# Substitutions in a minibinder against a Carnobacterium DUF1722 protein

The target is a DUF1722 domain-containing protein from Carnobacterium.

Target sequence: MTESKRTIHEIQKEWGQFKYLVMAHSQQHYNQIRLLFKESCDLVESYVDFKRLVGEALAVEQTIGSFSNAVQHVWGYFKKIATNEEKLTFQRKLFDYQAGMASSEILVTYLRKLTIHYEIPYLLSSFFLFPQDS

Starting binder: MANRFFDEEEGREFLRFNVESGREFYELQKDDPEIVRMMFRVALSIFFHELRNRELAEELARELGKIVPDSAEAQRILREVLEELRRER

Folding the sequences together gives this model.
């Protein structure tokens, strides 16, 4: 039945959109959601659990480490295509954030700019860089 | 706040990221000892205090030492920062 295939695709798409945002809050919840989809045979129950785990993850306060870890994964999309100037700019902003000299927005704003510039499809749909409307 | 890393490979990937970022930033700032000290402390603090993974923190310290092989001052700063972080709980 094609309905269940569409449901899997839709759930996996939504997970892709939340992936880095969840990681920025909690690697533990990120790993739990990955395990959920790896072991699940029942998509309806998996979707309920997925939504609960996302909600729980977003309630966890971000730290320098958890946010930096998400940034690392996003930066991975640019490592082989970014210019030397863009790499140096990223490294300066990363230091300023981690040293407490700038907020996390300095990194999100820059990574958003790079995502738009290089047209990275997976990141263009990521709530980590392009938040959902409140 | 609980340790956010479960997977040893994920922790090592994050370690490699911090070593690479440290090397690139050191080349920009190596003439400023206060910035070099802050760079070392920031990176090591994440592993010592937030991840609470001493094995990876000590490995990061060894790898950071390798990015500053020809600077006795940077090596001294690294040792001082590491001693401070080891004493903190």
């Amino acid at each position: 039945m094609t309905e269940s295939k569409r449901t899997i695709h839709e759930i996996q798409k939504e997970w892709g959109q939340f992936k880095y945002l969840v990681m920025a809050h909690s690697q533990q919840h990120y790993n739990q959601i990955r395990l959920l989809f790896k072991e699940s045979c029942d998509l309806v129950e998996s979707y309920v659990d997925f939504k609960r785990l996302v909600g729980e993850a977003l309630a966890v306060e971000q730290t320098i480490g958890s946010f930096s870890n998400a940034v690392q994964h996003v930066w991975g999309y640019f490592k082989k295509i970014a210019t030397n100037e863009e790499k140096l700019t990223f490294q300066r902003k990363l230091f300023d954030y981690q040293a407490g000299m700038a907020s996390s927005e300095i990194l999100v704003t820059y990574l958003r700019k790079l995502t738009i510039h290089y047209e990275i499809p997976y990141l263009l749909s990521s709530f980590f860089l392009f938040p959902q409307d409140s | 706040m609980a340790n956010r890393f479960f997977d040893e490979e994920e922790g090592r990937e994050f370690l490699r990221f911090n070593v690479e970022s440290g090397r690139e930033f050191y080349e920009l700032q190596k003439d400023d000892p206060e910035i070099v000290r802050m760079m070392f402390r920031v990176a090591l603090s994440i592993f010592f205090h937030e991840l609470r993974n001493r094995e990876l923190a000590e490995e990061l310290a060894r790898e950071l030492g390798k990015i500053v092989p020809d600077s006795a001052e940077a090596q001294r700063i690294l040792r001082e920062v590491l001693e401070e972080l080891r004493r903190e709980r």

All structures and binding effects described here are predicted by computation, not measured.

## The binder's first helix and its neighbours

Round 1 changes the starting binder's glutamate 10 to aspartate, glutamate 24 to isoleucine, glutamine 29 to phenylalanine and leucine 60 to phenylalanine. Predicted affinity rises, and this variant becomes the current lead. The shorter Asp10 gives up a salt bridge with target Arg34 but hydrogen bonds to target Asn31 as well as Gln27. Ile24 still rests against target Gln91, without the former hydrogen bond. Phe29 only grazes target Arg92, and position 60 has no lasting contact. The gain cannot be assigned to any one substitution.

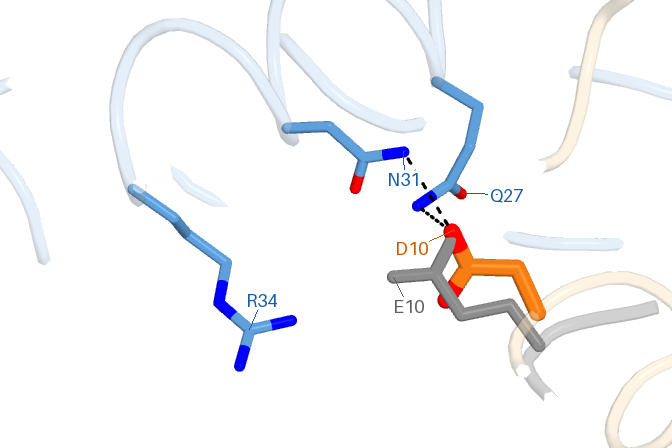
Glutamate 10 to aspartate, with the old side chain gray, the new one orange, and target Gln27, Asn31 and Arg34 blue. In every panel, a dashed line is a polar contact in that particular model; the discussion ignores those that don't recur across predictions.

Round 2 tries phenylalanine 17 to asparagine, valine 42 to alanine and glutamate 50 to methionine. The variant is predicted to bind far worse and cannot be placed reliably on the target. In the current lead, Phe17 lies against target Gln72 and His73, while Glu50 hydrogen bonds to target Thr63 and the nearby backbone. Losing the ring and the carboxylate plausibly loosens both sites.

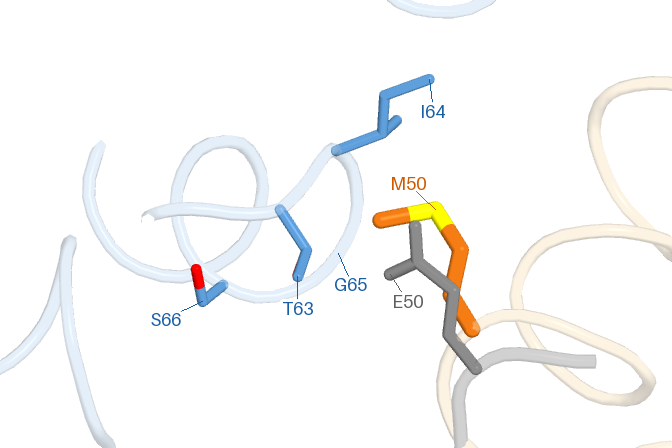
Glutamate 50 to methionine, overlaid on the earlier pose beside target Thr63, Ile64, Gly65 and Ser66.

Round 3 combines glutamate 13 to leucine, phenylalanine 14 to alanine, glutamate 20 to phenylalanine and phenylalanine 25 to histidine. Predicted affinity is about level, so the current lead stays. Ala14 loses the ring's contact with target Ser68 and Asn69, whereas His25 adds hydrogen bonds to target Gln91 and still meets target Phe95. Phe20 hardly reaches the target. The binder shifts, and gains may offset losses.

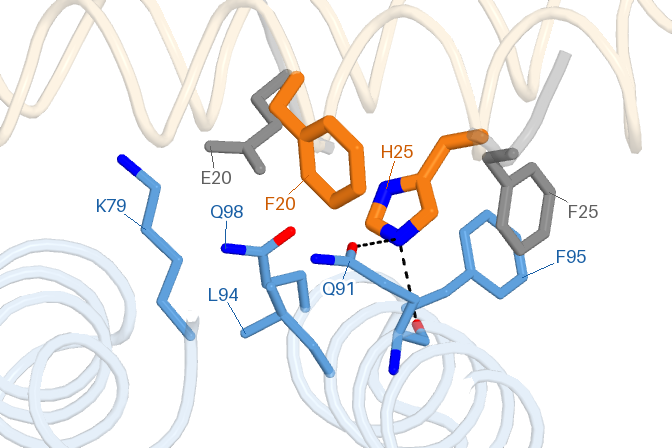
Phenylalanine 25 to histidine and glutamate 20 to phenylalanine, near target Lys79, Gln91, Leu94 and Phe95.

Round 4 makes aspartate 10 to tyrosine, phenylalanine 25 to isoleucine and leucine 28 to methionine. The design comes out ahead in the prediction and becomes the current lead. Tyr10 lies against target Gln27 and Tyr30 and hydrogen bonds to target Tyr30 and Arg34. The flexible Met28 reaches target Arg92 as well as Leu88. Ile25 stays on target Phe95, now joined by the binder's Ile35 and Met39, which suggests a fuller hydrophobic enclosure of that ring.

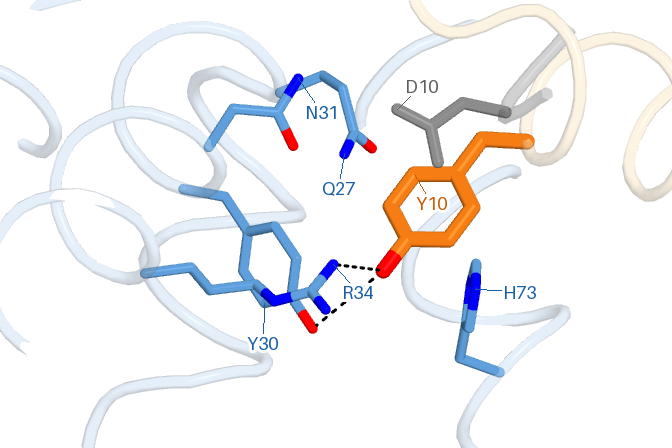
Aspartate 10 to tyrosine, with target Gln27, Tyr30, Asn31 and Arg34.

Round 5 introduces arginine 4 to lysine, tyrosine 10 to methionine and asparagine 18 to arginine. Predicted affinity falls sharply, and no dependable binding geometry emerges. Methionine cannot reproduce the tyrosine's hydrogen bonds, and arginine may be too long where Asn18 just brushes target Gln98. Both explanations are tentative.

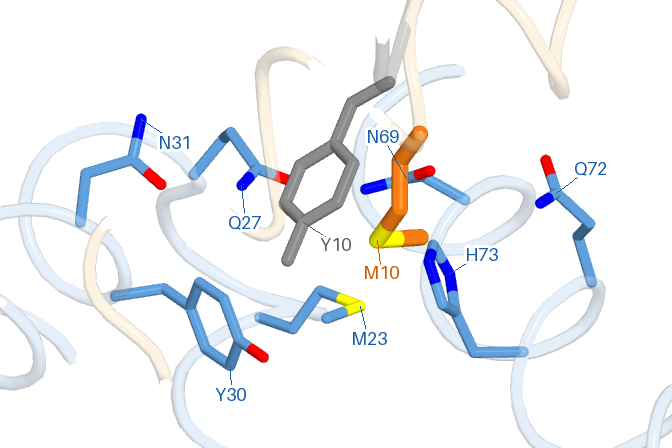
Tyrosine 10 to methionine, overlaid on the earlier pose near target Gln27, Tyr30 and Asn31.

Round 6 tests tyrosine 10 to aspartate, phenylalanine 17 to leucine and isoleucine 24 to glutamate. This is expected to be a much weaker binder than the current lead. Phe17 spans target Gln72, Phe90 and Leu94, but Leu17 stays by target Gln72 and His73 and misses the hydrophobic pair, a likely cost. Asp10 loses target Tyr30 and Arg34 while regaining Asn31, and Glu24 remains against target Gln91.

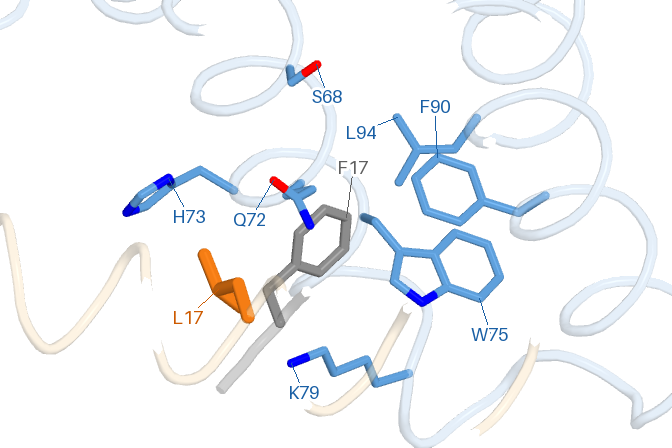
Phenylalanine 17 to leucine, with target Gln72, His73, Phe90 and Leu94.

## Both contact helices and the target surface around Gly65 and Phe95

Round 7 brings tyrosine 10 to aspartate, phenylalanine 29 to leucine and glutamate 50 to methionine. It comes out far behind in the prediction, with its placement uncertain. Methionine has no carboxylate to accept the hydrogen bonds from target Thr63 and the Gly65 backbone, which may matter most. The variant also replaces Phe29, which meets target Arg92 in the current lead.

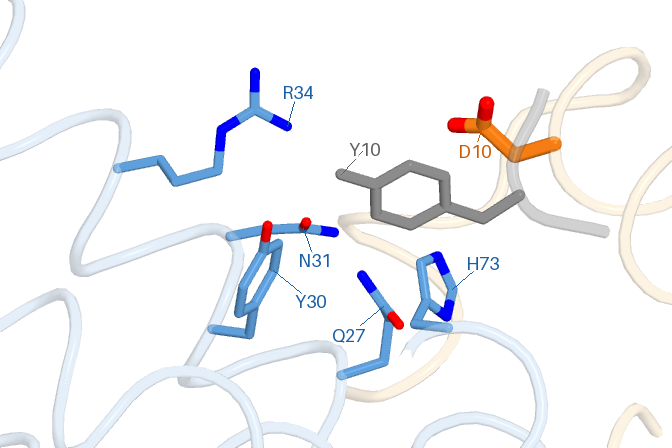
Tyrosine 10 to aspartate, overlaid on the earlier pose near target Gln27, Tyr30 and Arg34.

Round 8 changes alanine 2 to histidine, arginine 4 to histidine, isoleucine 24 to asparagine and isoleucine 46 to tryptophan. Predicted affinity falls steeply. Neither histidine engages the target. Trp46 meets target Asn69 instead of Ile64, and the binder shifts. Asn24 gains a hydrogen bond to target Gln91, but the binder's Ser21 loses its own. The bulky indole may not fit where isoleucine sits.

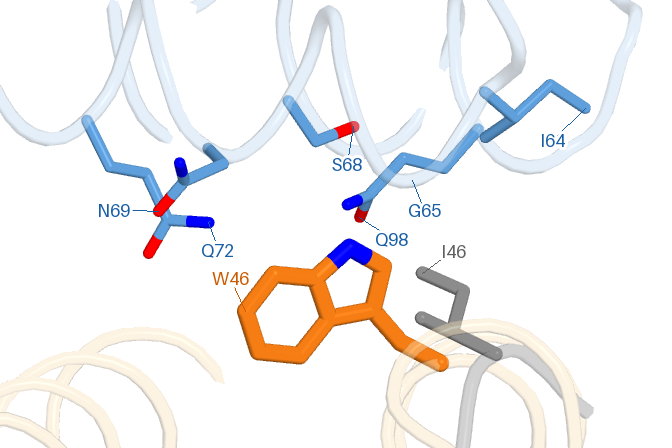
Isoleucine 46 to tryptophan, with target Ile64, Gly65, Ser68 and Asn69.

Round 9 brings tyrosine 10 to aspartate, isoleucine 35 to tyrosine and valine 42 to alanine. The variant is predicted to bind better and takes over as the current lead. Asp10 retains only a link to target Gln27, now a hydrogen bond. Tyr35 keeps the contact with target Phe95, and Ala42 those with target Gln98 and Ala99. Elsewhere, Asn18 gains a hydrogen bond to target Gln98, Ile25 reaches target Gln91, and Phe29 reaches target Phe95. The smaller alanine may let the helices settle closer, though it is not tested alone. Asp10 and Ala42 both appear in earlier losing variants, so a poor combination need not condemn each member.

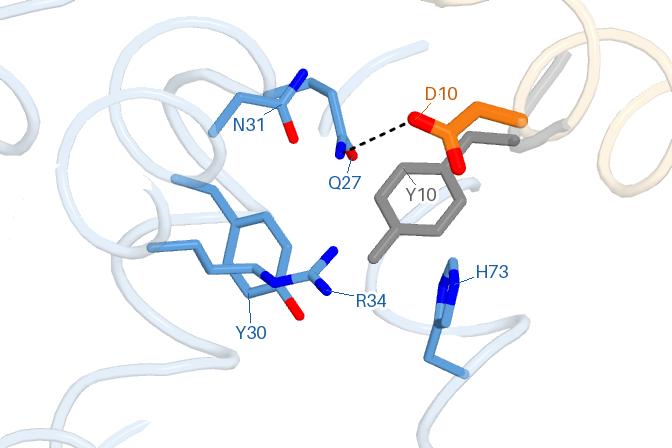
Tyrosine 10 to aspartate, with target Gln27, Tyr30, Asn31 and Arg34.

Round 10 tries phenylalanine 17 to leucine, phenylalanine 29 to tryptophan and methionine 39 to leucine. A large fall in predicted affinity follows. Leu17 again keeps target Gln72 but loses Phe90 and Leu94. Trp29 stays on target Arg92 and leaves Phe95, which the binder's Leu39 still touches. The repeated pattern suggests that hydrophobicity at position 17 is insufficient without the ring's reach.

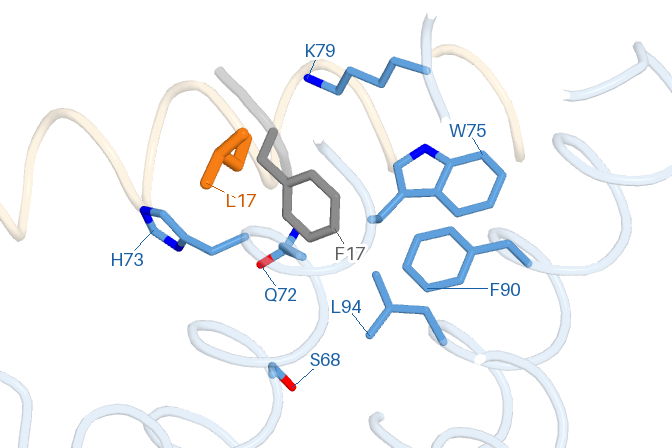
Phenylalanine 17 to leucine, with target Gln72, Trp75, Phe90 and Leu94.

Round 11 combines phenylalanine 17 to tyrosine, isoleucine 24 to glutamate, alanine 42 to glutamate and glutamate 50 to arginine. The design is predicted to bind far worse and adopts a different orientation. Tyr17 moves to target Gly65 and Asn69, and Arg50 leaves target Thr63 for Ala99. Reversing the charge at 50 and adding a long acid at 42 could each disfavor the former arrangement.

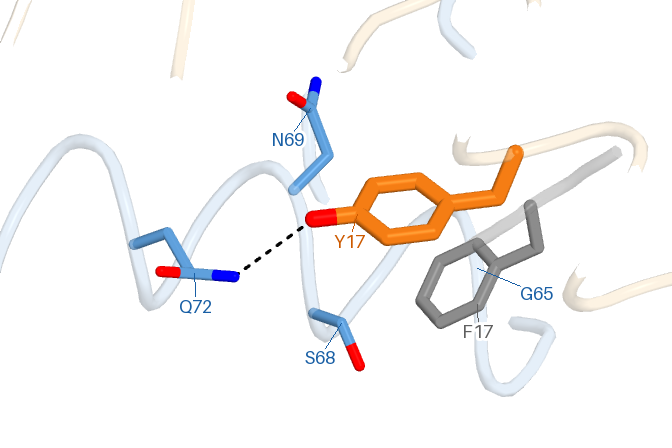
Phenylalanine 17 to tyrosine, with the old binder overlaid on the new pose near target Gly65, Ser68, Asn69 and Gln72.

Round 12 makes phenylalanine 17 to isoleucine, isoleucine 25 to tryptophan and glutamate 50 to serine. The prediction puts it far behind and settles on no clear position for it. Isoleucine probably falls short of target Phe90 and Leu94, and serine of target Thr63. Tryptophan may also crowd target Gln91 and Phe95.

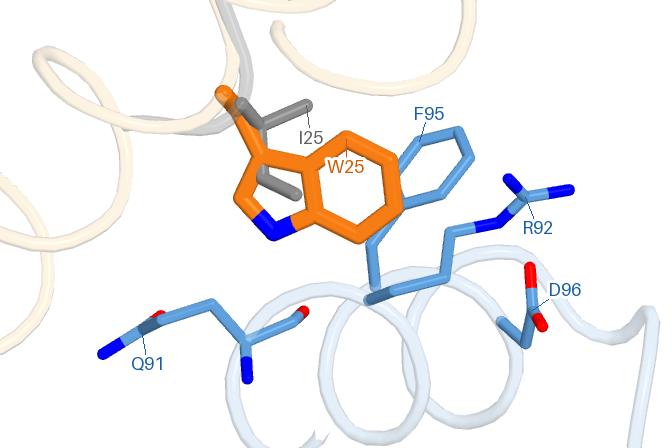
Isoleucine 25 to tryptophan, overlaid on the earlier pose near target Gln91, Arg92 and Phe95.

Round 13 introduces valine 19 to isoleucine, tyrosine 35 to arginine and glutamate 50 to methionine. A much weaker binder is expected, with no trustworthy model of its contacts. Val19 does not engage the target in the current lead. The likelier causes are the missing acid at 50 and a positive charge replacing the ring beside target Phe95.

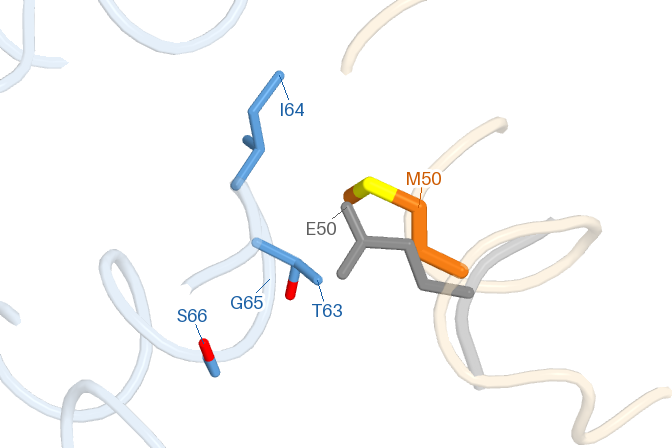
Glutamate 50 to methionine, overlaid on the earlier pose beside target Thr63 and Gly65.

Round 14 tests isoleucine 25 to phenylalanine, methionine 28 to glutamate and isoleucine 46 to tyrosine. Predicted affinity falls a long way, and the binding mode is unresolved. Glutamate puts a charge where Met28 covers target Leu88. Tyrosine, like tryptophan before it, may be too large for the space Ile46 occupies by target Ile64 and Gln98.

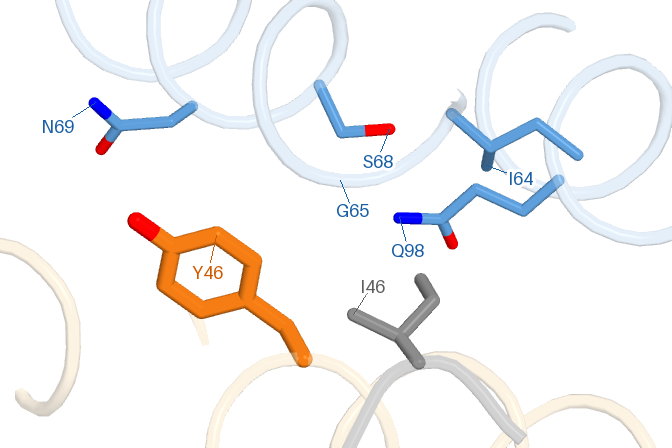
Isoleucine 46 to tyrosine, with target Ile64, Ser68, Asn69 and Gln98.

Round 15 changes phenylalanine 17 to tyrosine, asparagine 18 to histidine, methionine 39 to isoleucine and glutamate 50 to isoleucine. This variant is predicted to bind much worse and cannot be positioned with confidence. Tyr17 would bring a hydroxyl toward a hydrophobic patch, and His18 may disturb the bond to target Gln98. The Ile50 side chain cannot hydrogen bond at all.

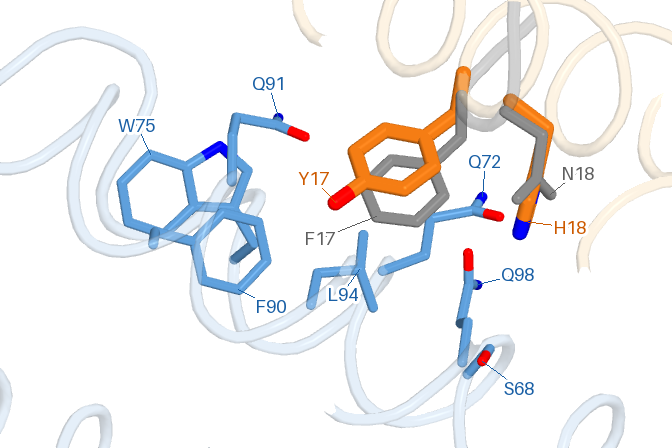
Phenylalanine 17 to tyrosine and asparagine 18 to histidine, overlaid on the earlier pose near target Phe90, Leu94 and Gln98.

Round 16 combines isoleucine 24 to methionine, tyrosine 35 to arginine, methionine 38 to arginine and glutamate 50 to aspartate. It comes out behind in the prediction. Asp50 preserves the hydrogen bonds to target Thr63 and the adjacent backbone, and Met24 and Arg38 both maintain contact. Arg35, however, leaves target Phe95 and sits near the like-charged target Arg92, while Asn18 loses its bond to target Gln98. Repulsion and lost packing plausibly explain the decline.

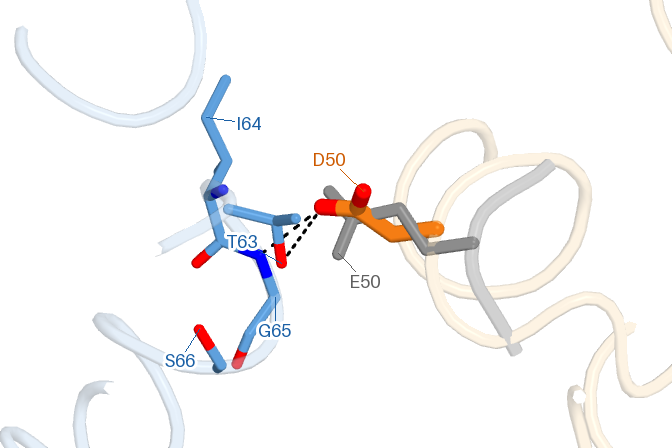
Glutamate 50 to aspartate, with target Thr63, Ile64, Gly65 and Ser66.

## The binder's N-terminal loop and helical face

Round 17 tries arginine 4 to tryptophan, glutamate 13 to valine and isoleucine 46 to glycine. Predicted affinity falls heavily, leaving the complex poorly defined. In the current lead, Arg4 rests on target Gln28, and Glu13 only skims the target. Glycine removes the side chain that meets target Ile64 and Gln98, and it may also destabilize the binder's second helix.

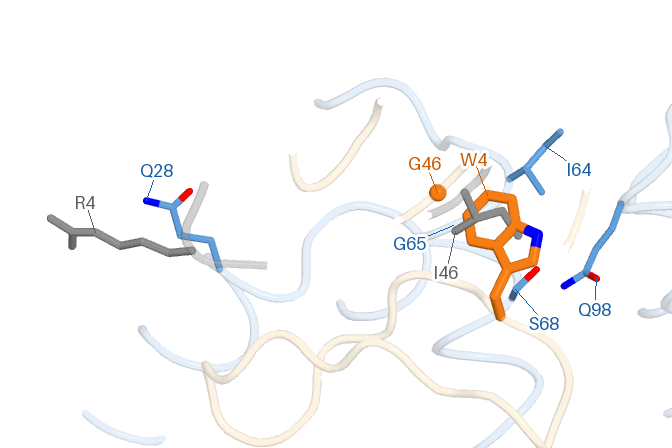
Arginine 4 to tryptophan and isoleucine 46 to glycine, overlaid on the earlier pose near target Gln28, Ile64 and Gln98.

Round 18 makes methionine 1 to phenylalanine, phenylalanine 6 to proline and alanine 42 to leucine. The result is expected to be a far weaker binder, and its placement is unreliable. Proline removes the ring lying on target Asn69 and constrains the loop. Leucine may overfill the space against target Gln98 and Ala99, which accommodates alanine or valine.

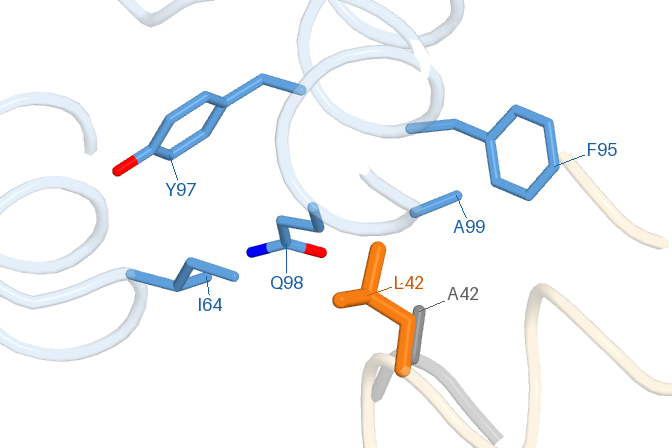
Alanine 42 to leucine, overlaid on the earlier pose near target Phe95, Gln98 and Ala99.

Round 19 tests phenylalanine 17 to leucine, isoleucine 24 to aspartate, isoleucine 25 to phenylalanine and glutamate 50 to aspartate. It is predicted to bind far worse. Asp50 keeps its hydrogen bonds and Asp24 stays on target Gln91, but Leu17 once more misses target Phe90 and Leu94. Phe25 loses target Gln91, Phe29 loses target Phe95, and Asn18 releases target Gln98. A new salt bridge from Glu20 to target Lys79 apparently does not compensate.

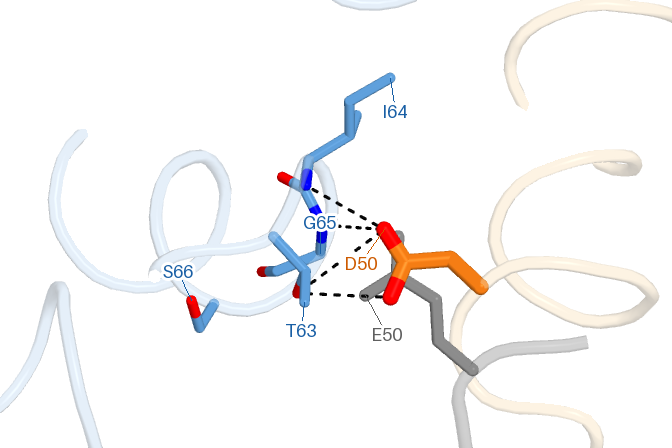
Glutamate 50 to aspartate, beside target Thr63, Ile64 and Gly65.

## The whole interface

The best design overall is the one from round 9, predicted to bind far better than the start. It carries Asp10, Ile24, Ile25, Met28, Phe29, Tyr35, Ala42 and Phe60.

Final binder: MANRFFDEEDGREFLRFNVESGRIIYEMFKDDPEYVRMMFRAALSIFFHELRNRELAEEFARELGKIVPDSAEAQRILREVLEELRRER

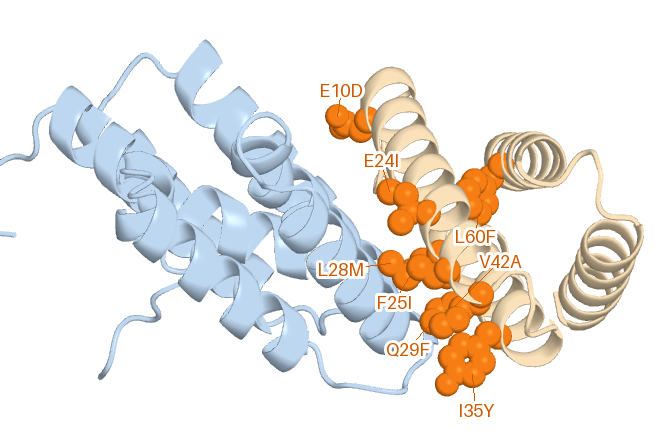
The final complex, with the target pale blue, the binder pale orange, and side chains that differ from the start as orange spheres.

Because substitutions always come in groups, preferences at single positions are inferences. The predictions most consistently favor phenylalanine at binder position 17, reaching target Phe90 and Leu94, and glutamate at 50, hydrogen bonding to target Thr63 and the Gly65 backbone. Every variant replacing either comes out behind, although aspartate at 50 preserves the bonds.

They also favor a largely hydrophobic collar around target Phe95, formed by the binder's Ile25, Phe29, Tyr35, Met38 and Met39, with Ile24 and Met28 covering the adjoining helix surface. Position 42 suits a small side chain against target Gln98 and Ala99, and position 46 a medium aliphatic one against target Ile64. The polar Asn18 and Ser21 pair with target Gln98 and Gln91, while position 10 accepts either aspartate or tyrosine near target Gln27.

The predictions argue against smaller or hydroxylated replacements for Phe17, loss of the acid at 50, arginine at 35 near target Arg92, long side chains at 42, and either glycine or a large aromatic at 46.